# Nanobody edits against a LuxR-family response regulator

The target is a two-component transcriptional regulator of the LuxR family from Chitinophagaceae, possibly just one domain of it. The binder is a 123-residue nanobody, numbered sequentially rather than by an antibody scheme. All structures and binding outcomes here are computed estimates, and none has been measured.

Target sequence: MPDTRYIAIVDDHTMFRKGLAALVNLFPRYEVLFQASDGREMIERLKYQRLPDIILLDVTMPRMDGYEAAEWLRQHQPDIHVLALSTMESEIAIIKMIRHGAKGYILKDAEPEELKLAFDEVCSRGFFFNDLVTRKVMQSISQLVNENSPLHALVKLSQRELEFIRRACSEKSYQEIAKEMFVSERTVDGYREALFRKLNVSTRVGLVLYAVKHNLVVI

Starting nanobody: QVQLQESGGGLVQAGDSLRLSCAASGRPFGIVILGWFRQAPGKEREFVAASGLGTVYMDSVKGRFTISRNNAKNTVYLQMNSLKPEDTAVYYCVALSPDDGSPTSVFNGFGYWGQGTQVTVSS

The two are predicted to dock like this:
């Protein structure tokens, strides 16, 4: 019996998204289940339809970007394979998407054959690390031995921890930060304690100095 | 848990060739990427070549070095041709193998490293 796999496409560029859907529907054994223009629409469609096997996820989108969408999927729908689809070749973009749960990262100008191979590989092996991703992963490993690298901090810290650091590099109280992040003060205490442990700092001043030294913030 | 054993280093003259080997053992499931780094005296460790889905090289070795892999033996090879004195370094094998089959584990600073093999190229 044919083993059809279902694809969702989440991209804010209408012509590209529709053209990509037409292309994917030409692949044997693959079918586009739904399209969405941003991460919020993606979440709504997931409530009311069968779950796709793969989501092609644009990195740069308004309202809810690809990093946020990938993180939501990692937490709420971890069995869905996320493939990032982007025009960006930057090390930081690739590593952030992989860290937020993407199983591969494909350039939007890739040949159709690479996209089909990516589908086949994630369905069979659970990931697709092409030459682009392999190069950036190996470059990031080189940088991880350098404690001054911004990539070092990105690898060690969650997205919420990074958000907390950026807000903590200010004169705001922890209560104000909690309000801005829509979390409890107890949750902010958890971020602080985790960061002090992860970064080997013992004070908020130490945290701010760490963030400036490692380019986690622009002051 | 992955264990790595490098071999094939030595002292050679400029223009010579060497072949490095690295056997990986003890892994729970498939190794995603096998690769080589090197560290020259007084310098930081730098990427040389990697084998994943395809092969990637640092620019200064492209065309001179060739990485290859025997997946049945979980062994990676680095054929180094036209060696130059600036290739003198300790060469380290690295393996990226997710503990639970997840590629995201490679970004927690996780990587298995061999003990290194010295390559010395005299002029």
């Amino acid at each position: 019996m044919p083993d059809t796999r279902y694809i969702a496409i989440v991209d804010d560029h209408t012509m590209f998204r529709k053209g990509l859907a037409a292309l994917v529907n030409l692949f044997p054994r693959y079918e586009v289940l739904f399209q969405a223009s941003d991460g919020r629409e993606m979440i709504e469609r997931l409530k009311y339809q069968r779950l796709p096997d793969i989501i092609l996820l644009d990195v740069t989108m308004p309202r809810m970007d690809g990093y946020e969408a990938a993180e939501w999927l990692r937490q709420h729908q971890p069995d869905i394979h996320v493939l990032a689809l982007s025009t960006m070749e930057s090390e930081i973009a690739i590593i952030k998407m992989i860290r937020h749960g993407a199983k591969g990262y494909i350039l939007k100008d890739a040949e159709p054959e690479e996209l089909k191979l990516a589908f086949d590989e994630v369905c069979s092996r659970g990931f697709f690390f092409n030459d682009l991703v392999t190069r950036k992963v190996m470059q990031s490993i080189s940088q991880l031995v350098n404690e001054n690298s911004p990539l070092h901090a990105l690898v060690k810290l969650s997205q919420r921890e990074l958000e907390f650091i950026r807000r903590a590099c200010s004169e705001k109280s922890y209560q104000e930060i909690a309000k801005e992040m829509f979390v409890s003060e107890r949750t902010v205490d958890g971020y602080r304690e985790a960061l002090f442990r992860k970064l080997n700092v013992s004070t908020r001043v130490g945290l701010v100095l760490y963030a400036v030294k490692h380019n986690l913030v622009v002051i | 848990q992955v264990q790595l054993q490098e071999s094939g280093g030595g002292l050679v003259q400029a223009g010579d060739s060497l072949r490095l080997s690295c056997a990986a053992s003890g892994r729970p499931f498939g190794i995603v990427i096998l690769g080589w780094f090197r560290q020259a005296p007084g310098k930081e460790r730098e990427f040389v070549a990697a084998s994943g889905l395809g092969t990637v090289y640092m620019d200064s070795v492209k065309g001179r070095f060739t990485i290859s892999r025997n997946n049945a033996k979980n062994t990676v090879y680095l054929q180094m041709n036209s060696l130059k004195p600036e290739d003198t370094a300790v060469y380290y094998c690295v393996a990226l193998s997710p503990d639970d089959g997840s590629p995201t584990s490679v970004f927690n600073g996780f990587g298995y490293w061999g003990q290194g093999t010295q390559v010395t190229v005299s002029s």

The site centers on the target's Phe127–Asn130 loop and the following helix, which presents Thr134, Val137, Met138 and Ile141. Beside them lie target Ile95, Ile98 and Val155. The starting nanobody meets the loop with CDR1 and CDR2, covers the helix with all three CDRs and several framework residues, and reaches the neighboring patch with CDR3. Each design is built on, and compared with, the best so far: the incumbent.

## I33D + A50I

Predicted binding is much weaker with I33D + A50I. In the incumbent, CDR1 Ile33 lies against target Phe129, Thr134 and Met138, and CDR2 Ala50 also meets Met138. The variant cannot be placed reliably, so its contacts are unknown. Burying a charge on this oily surface could be costly, as could crowding the methionine. The starting design stays.

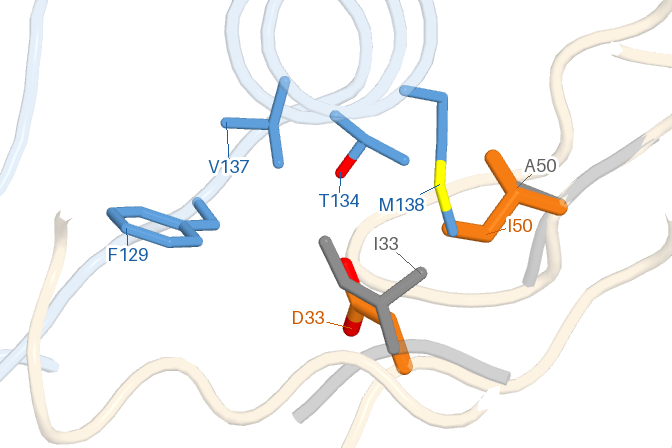
I33D + A50I laid onto the earlier pose, with old side chains gray, new ones orange and target Phe129, Thr134, Val137 and Met138 blue. Here and below, any dashes link polar atoms that lie close in one sampled model; the text goes by what most predictions agree on, which may be fewer bonds.

## T55N + F107A

T55N + F107A leaves the modelled interaction about the same. CDR2 position 55 only grazes target Asp131 as either residue. In CDR3, alanine gives up the contacts of Phe107 with target Ile95, Ile98 and Val155. The pose shifts, bringing binder Pro98 onto target Gly101 and binder Phe110 onto target Leu144, which may compensate. Neither edit is kept.

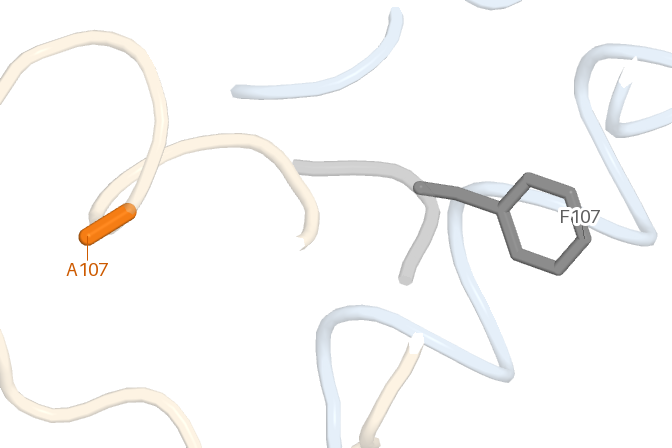
F107A with the old binder laid onto the new pose, where no target residue is near enough to draw.

## F29S + L96F

F29S + L96F is predicted to boost binding. CDR1 position 29 has no lasting contact before or after. In CDR3, Leu96 touches target Val137, Met138 and Ile141; Phe96 gives up Met138 but adds Ile98 and Phe129. Binder Ile33 also gains target Val137, and binder Pro98 settles against target Phe127 and Phe129. The larger ring plausibly joins the hydrophobic patches better, though its effect is not isolated. This design becomes the incumbent.

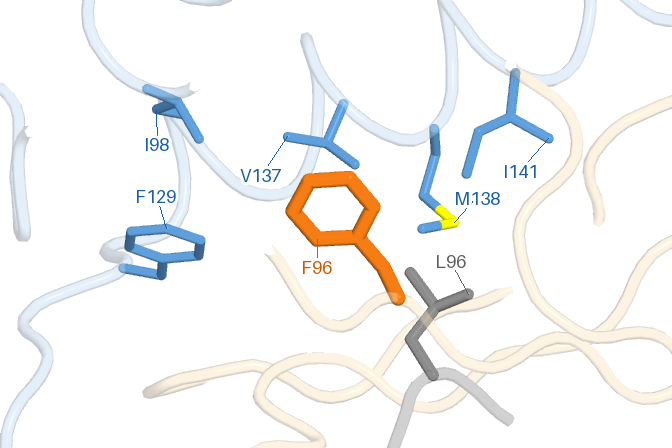
L96F among target Ile98, Phe129, Val137, Met138 and Ile141.

## P98R + N108H

With P98R + N108H, the modelled interaction gets much weaker. CDR3 Pro98 rests on target Phe127 and Phe129. Arginine loses that packing and, although it hydrogen-bonds to the target's Gly126 backbone, brings a positive charge near target Lys103. Binder position 108 goes from no stable contact to brushing target His152. Lost packing and repulsion are the likelier causes, and the pair is dropped.

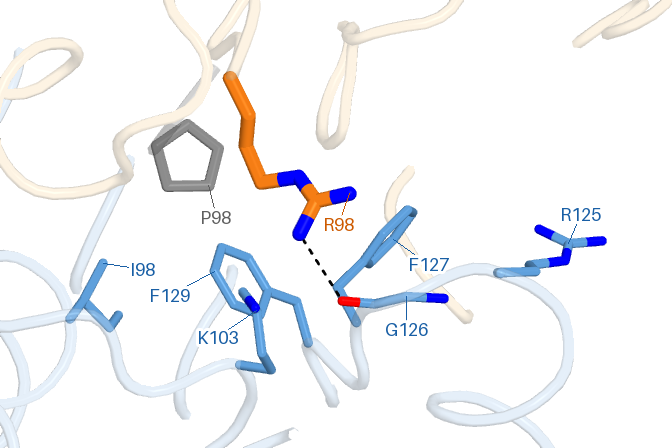
P98R near target Lys103, Gly126, Phe127 and Phe129.

## Y57W + G109I

The predicted effect of Y57W + G109I is negative. CDR2 Tyr57 skims target Arg135, whereas tryptophan finds no lasting partner. In CDR3, Gly109 has only glancing contacts, and isoleucine packs against target Ile95 and Leu144. However, the pose moves and framework Phe37 loses target Met138, so the added bulk may come at the expense of fit elsewhere. The incumbent stands.

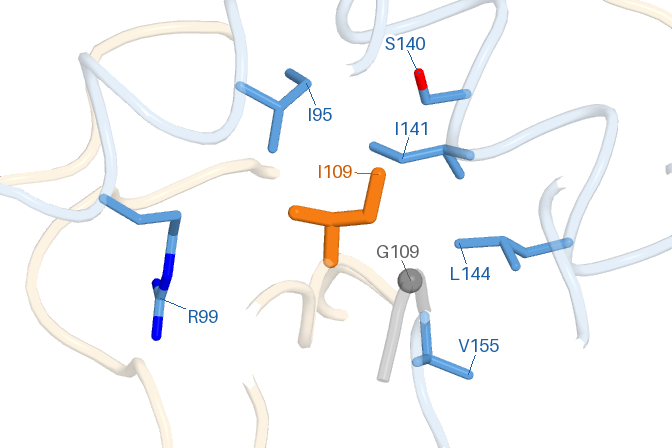
G109I with target Ile95, Ile141 and Leu144.

## V32A + G52S

Predicted binding is stronger with V32A + G52S. CDR1 Ala32 retains the valine's contacts with target Phe127 and Phe129. CDR2 Gly52 hardly reaches the target, but serine hydrogen-bonds to the Phe129 backbone and to Thr134, and packs against that threonine. A small hydroxyl seems well suited to this polar spot where loop meets helix, even though binder Phe96 loses target Ile141. Both edits are carried forward, with their shares unresolved.

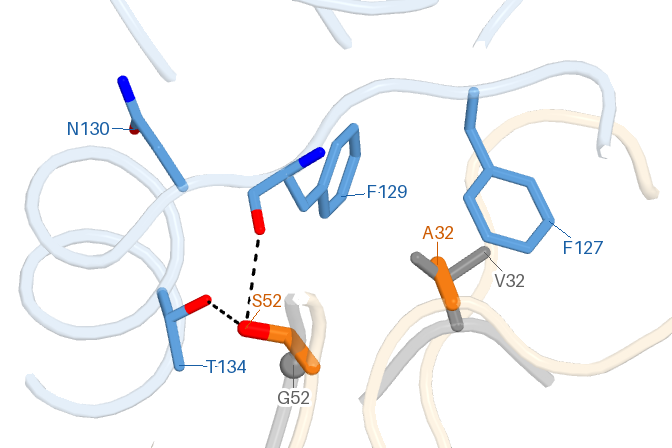
G52S and V32A beside target Phe127, Phe129, Asn130 and Thr134.

## I31G + L53P

I31G + L53P is predicted to diminish binding sharply. CDR1 position 31 stays marginal. CDR2 Leu53 lies against target Glu121, Phe128 and Phe129, while proline merely brushes Arg125 and Phe129. The pose shifts and, despite some new contacts, binder Ala32 leaves target Phe127 and Phe129. Proline restricts the backbone and has no amide hydrogen to donate, which may spoil the approach to the target loop. The incumbent is retained.

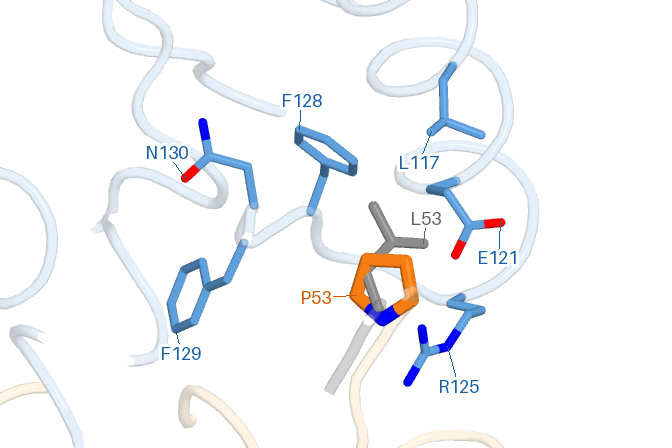
L53P with target Glu121, Arg125, Phe128 and Phe129.

## S105Y + N108D

The predicted effect of S105Y + N108D is roughly neutral. In CDR3, Ser105 has no stable contact, and tyrosine only skims target Arg99, Val155 and Leu157. Binder position 108 swaps a faint touch on target His152 for one on Leu144. Both appear peripheral, and new contacts from framework Arg45 to target Val145 and Asn146 bring no net gain. Neither edit is adopted.

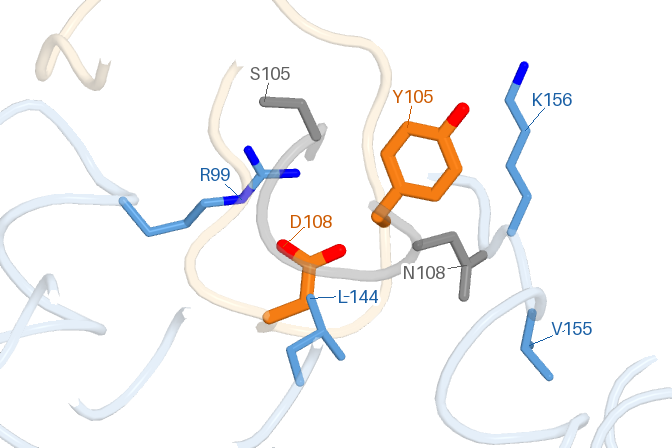
S105Y + N108D near target Arg99, Leu144 and Val155, with the old binder laid onto the new pose.

## L53A + G111V

The modelled interaction gets stronger with L53A + G111V. CDR2 Ala53 gives up the leucine's packing on target Glu121 and Phe129, but keeps Phe128 and forms a backbone-to-backbone hydrogen bond with Phe129. A short side chain that leaves the backbone free may let the loops draw closer. In CDR3, valine replaces a glycine with no lasting contact and packs on target Ile141. Binder Asn71 also gains a hydrogen bond to target Arg125. Either edit could contribute, and both enter the new incumbent.

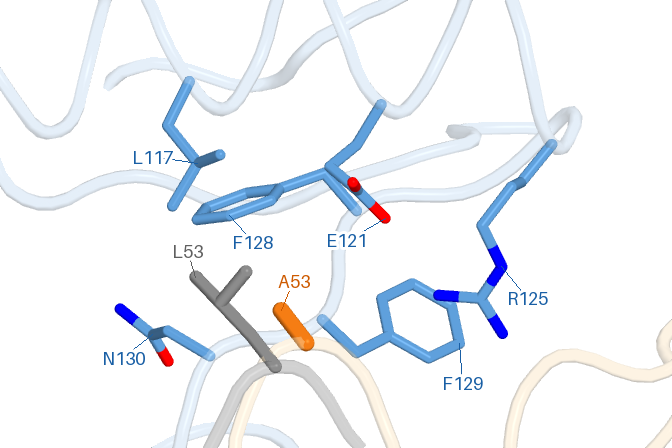
L53A with target Glu121, Arg125, Phe128 and Phe129.

## S52Y + P103Q

For S52Y + P103Q, predicted binding is far weaker. Binder Tyr52 spreads over target Phe129 through Asp131 and Thr134, trading the serine's hydrogen bonds for one to the Asp131 backbone. The backbone bond from binder Ala53 and the bond from Asn71 also disappear. CDR3 position 103 loses only a faint touch on target Gln159. The ring probably props CDR2 away from its close fit, and the incumbent stays.

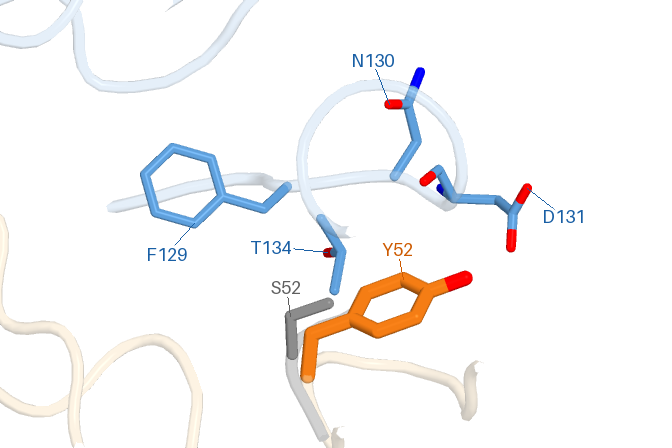
S52Y against target Phe129, Asn130, Asp131 and Thr134.

## G30R + F107I

G30R + F107I leaves predicted binding essentially unchanged. CDR1 Gly30 grazes target Phe127, and arginine packs against target Arg125 instead. CDR3 Phe107 touches target Ile95, Ser140, Ile141 and Val155, of which isoleucine keeps only Ile95. As with alanine earlier, the ring seems more replaceable than its contacts suggest, although a partner edit could mask a loss. The pair is not kept.

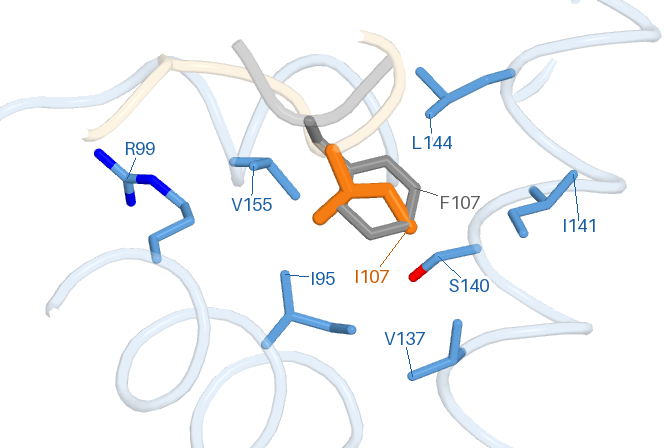
F107I with target Ile95, Ser140, Ile141 and Val155.

## S52T + N108W

S52T + N108W has a strongly negative predicted effect. Binder Thr52 preserves the serine's hydrogen bonds and packing, so its contacts do not explain the decline. CDR3 position 108 moves from target Leu144 to Ile95, Ile98, Arg99, Val137 and Ser140. Meanwhile binder Phe96 and Pro98 lose target Ile98, and binder Phe107 loses target Ile95. Tryptophan may be displacing its neighbors, though the threonine's extra methyl cannot be cleared of blame. Both edits are discarded.

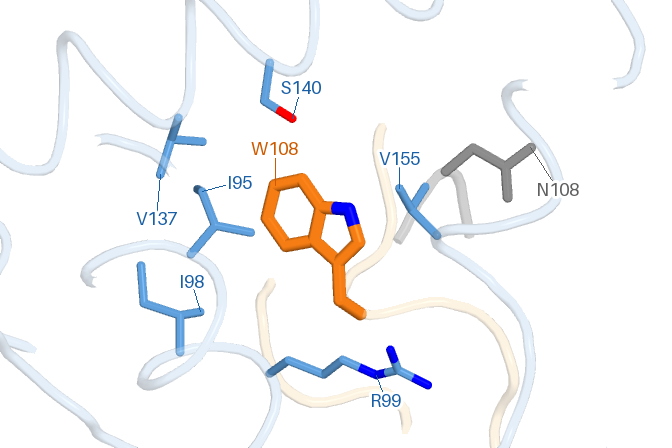
N108W near target Ile95, Ile98, Arg99, Val137 and Ser140, with the old binder laid onto the new pose.

## A32F + N108F

A32F + N108F is predicted to diminish binding. CDR1 Phe32 touches the same target residues as alanine, Phe127 and Phe129. Binder Phe108 keeps target Leu144 and adds Leu154, while binder Phe107 trades target Val155 for Leu144. Crowding is possible, but the contacts offer no clear cause. The incumbent holds.

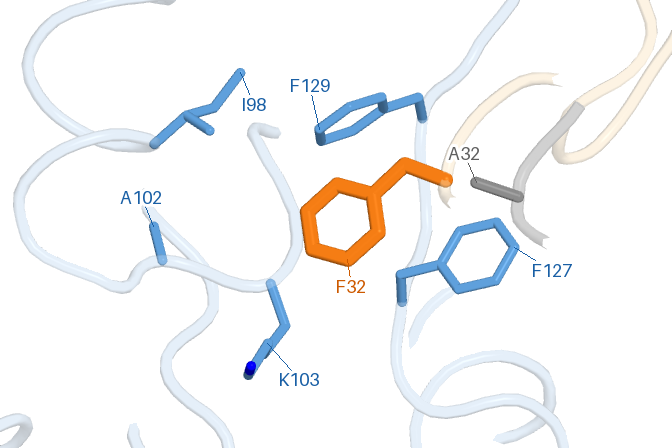
A32F beside target Phe127 and Phe129.

## S52R + Y57W

The modelled interaction gets far weaker with S52R + Y57W. Binder Arg52 loses both serine hydrogen bonds and touches only target Asn130. Next to it, Ala53 loses target Phe128 and the backbone bond to Phe129. Binder Trp57 now reaches target Asp131 and Thr134, while binder Val56 loses Asp131. Arginine looks too long for this junction, though Y57W may also contribute. Neither is carried forward.

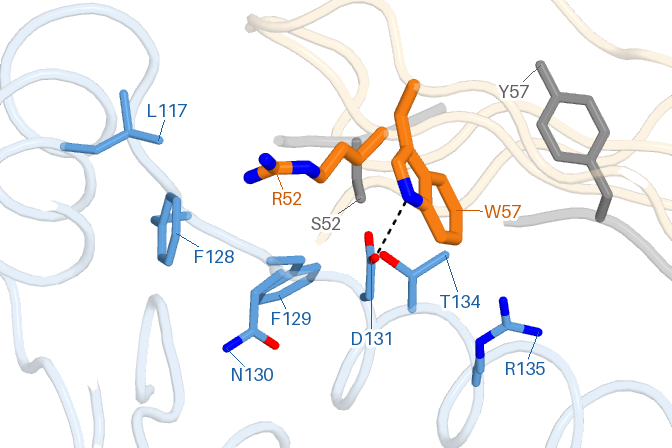
S52R + Y57W with target Phe128, Phe129, Asn130, Asp131 and Thr134.

## S52L + S102T

Predicted binding is much weaker for S52L + S102T. Lacking a hydroxyl, binder Leu52 retains only packing on target Phe129. The hydrogen bonds from binder Ala53 and Asn71 go too, as does binder Phe96's contact with target Phe129. CDR3 position 102 loses just a marginal contact with target Arg74, so the disrupted CDR2 network is the more plausible cause. The incumbent remains.

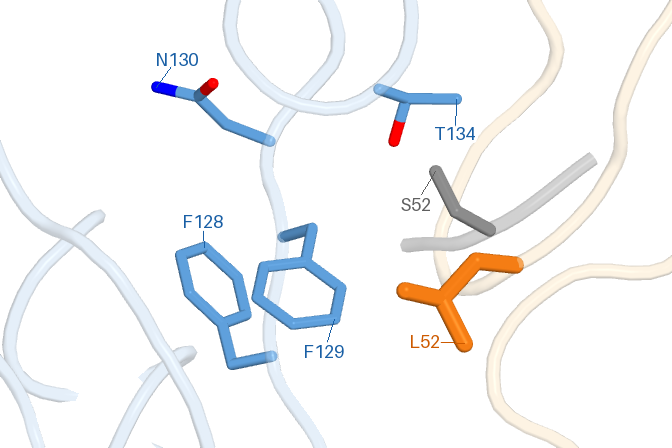
S52L near target Phe128, Phe129, Asn130 and Thr134.

## S52I + V106I

S52I + V106I is predicted to diminish binding greatly. Binder Ile52 likewise keeps only packing on target Phe129, and the Ala53 backbone bond is lost again. CDR3 position 106 leaves target Ser158 for Ile95, Arg99 and Leu162, adding a backbone hydrogen bond to Arg99. Those gains apparently cannot offset the losses in CDR2, and the pair is set aside.

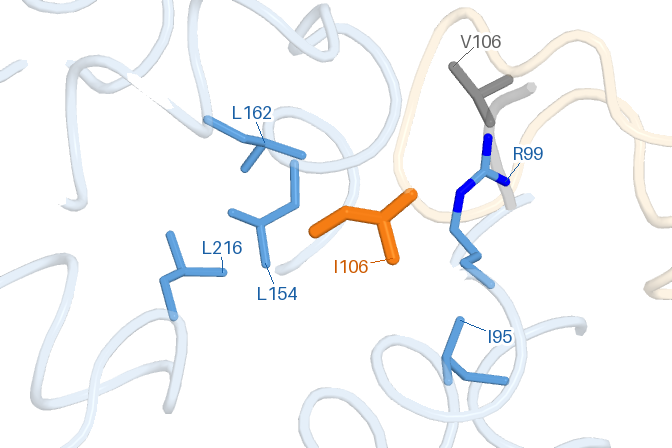
V106I near target Ile95, Arg99 and Leu162, with the old binder laid onto the new pose.

## The resulting design

The best design overall carries F29S + V32A + G52S + L53A + L96F + G111V. Its predicted binding is much stronger than the starting nanobody's, and its interface is modelled with confidence.

Final nanobody: QVQLQESGGGLVQAGDSLRLSCAASGRPSGIAILGWFRQAPGKEREFVAASSAGTVYMDSVKGRFTISRNNAKNTVYLQMNSLKPEDTAVYYCVAFSPDDGSPTSVFNGFVYWGQGTQVTVSS

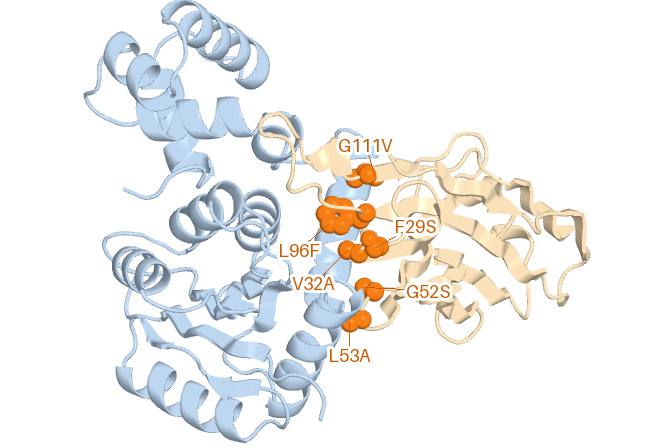
The final complex, with the target pale blue, the binder pale orange and side chains that differ from the start as orange spheres.

## What this target wants

The predictions favor small binder residues against the target's Phe127–Asn130 loop. Serine at 52 hydrogen-bonds to the target's Phe129 backbone and Thr134, alanine at 53 adds a backbone bond, and alanine suffices at 32. Every design replacing Ser52 has far weaker predicted binding, even the one with threonine, although each carries a second edit.

Around this polar anchor, the models favor hydrophobic cover. Binder Ile33, Phe47 and Ala50 meet target Met138; Phe96 bridges target Ile98, Phe129 and Val137; Pro98 rests on target Ile98 and Phe127; and Phe37, Val111 and Trp113 cover target Ile141. Binder position 107 appears tolerant of smaller side chains.

As far as paired edits can show, the predictions argue against charge at binder position 33 or bulk at 50, larger residues at 52, proline at 53, tryptophan at 57, and a positive charge at 98 near target Lys103. Extra bulk at 108 or 109 also accompanies weaker predicted binding. New contacts seem most useful when they leave the CDR2 hydrogen bonds and the central hydrophobic packing intact.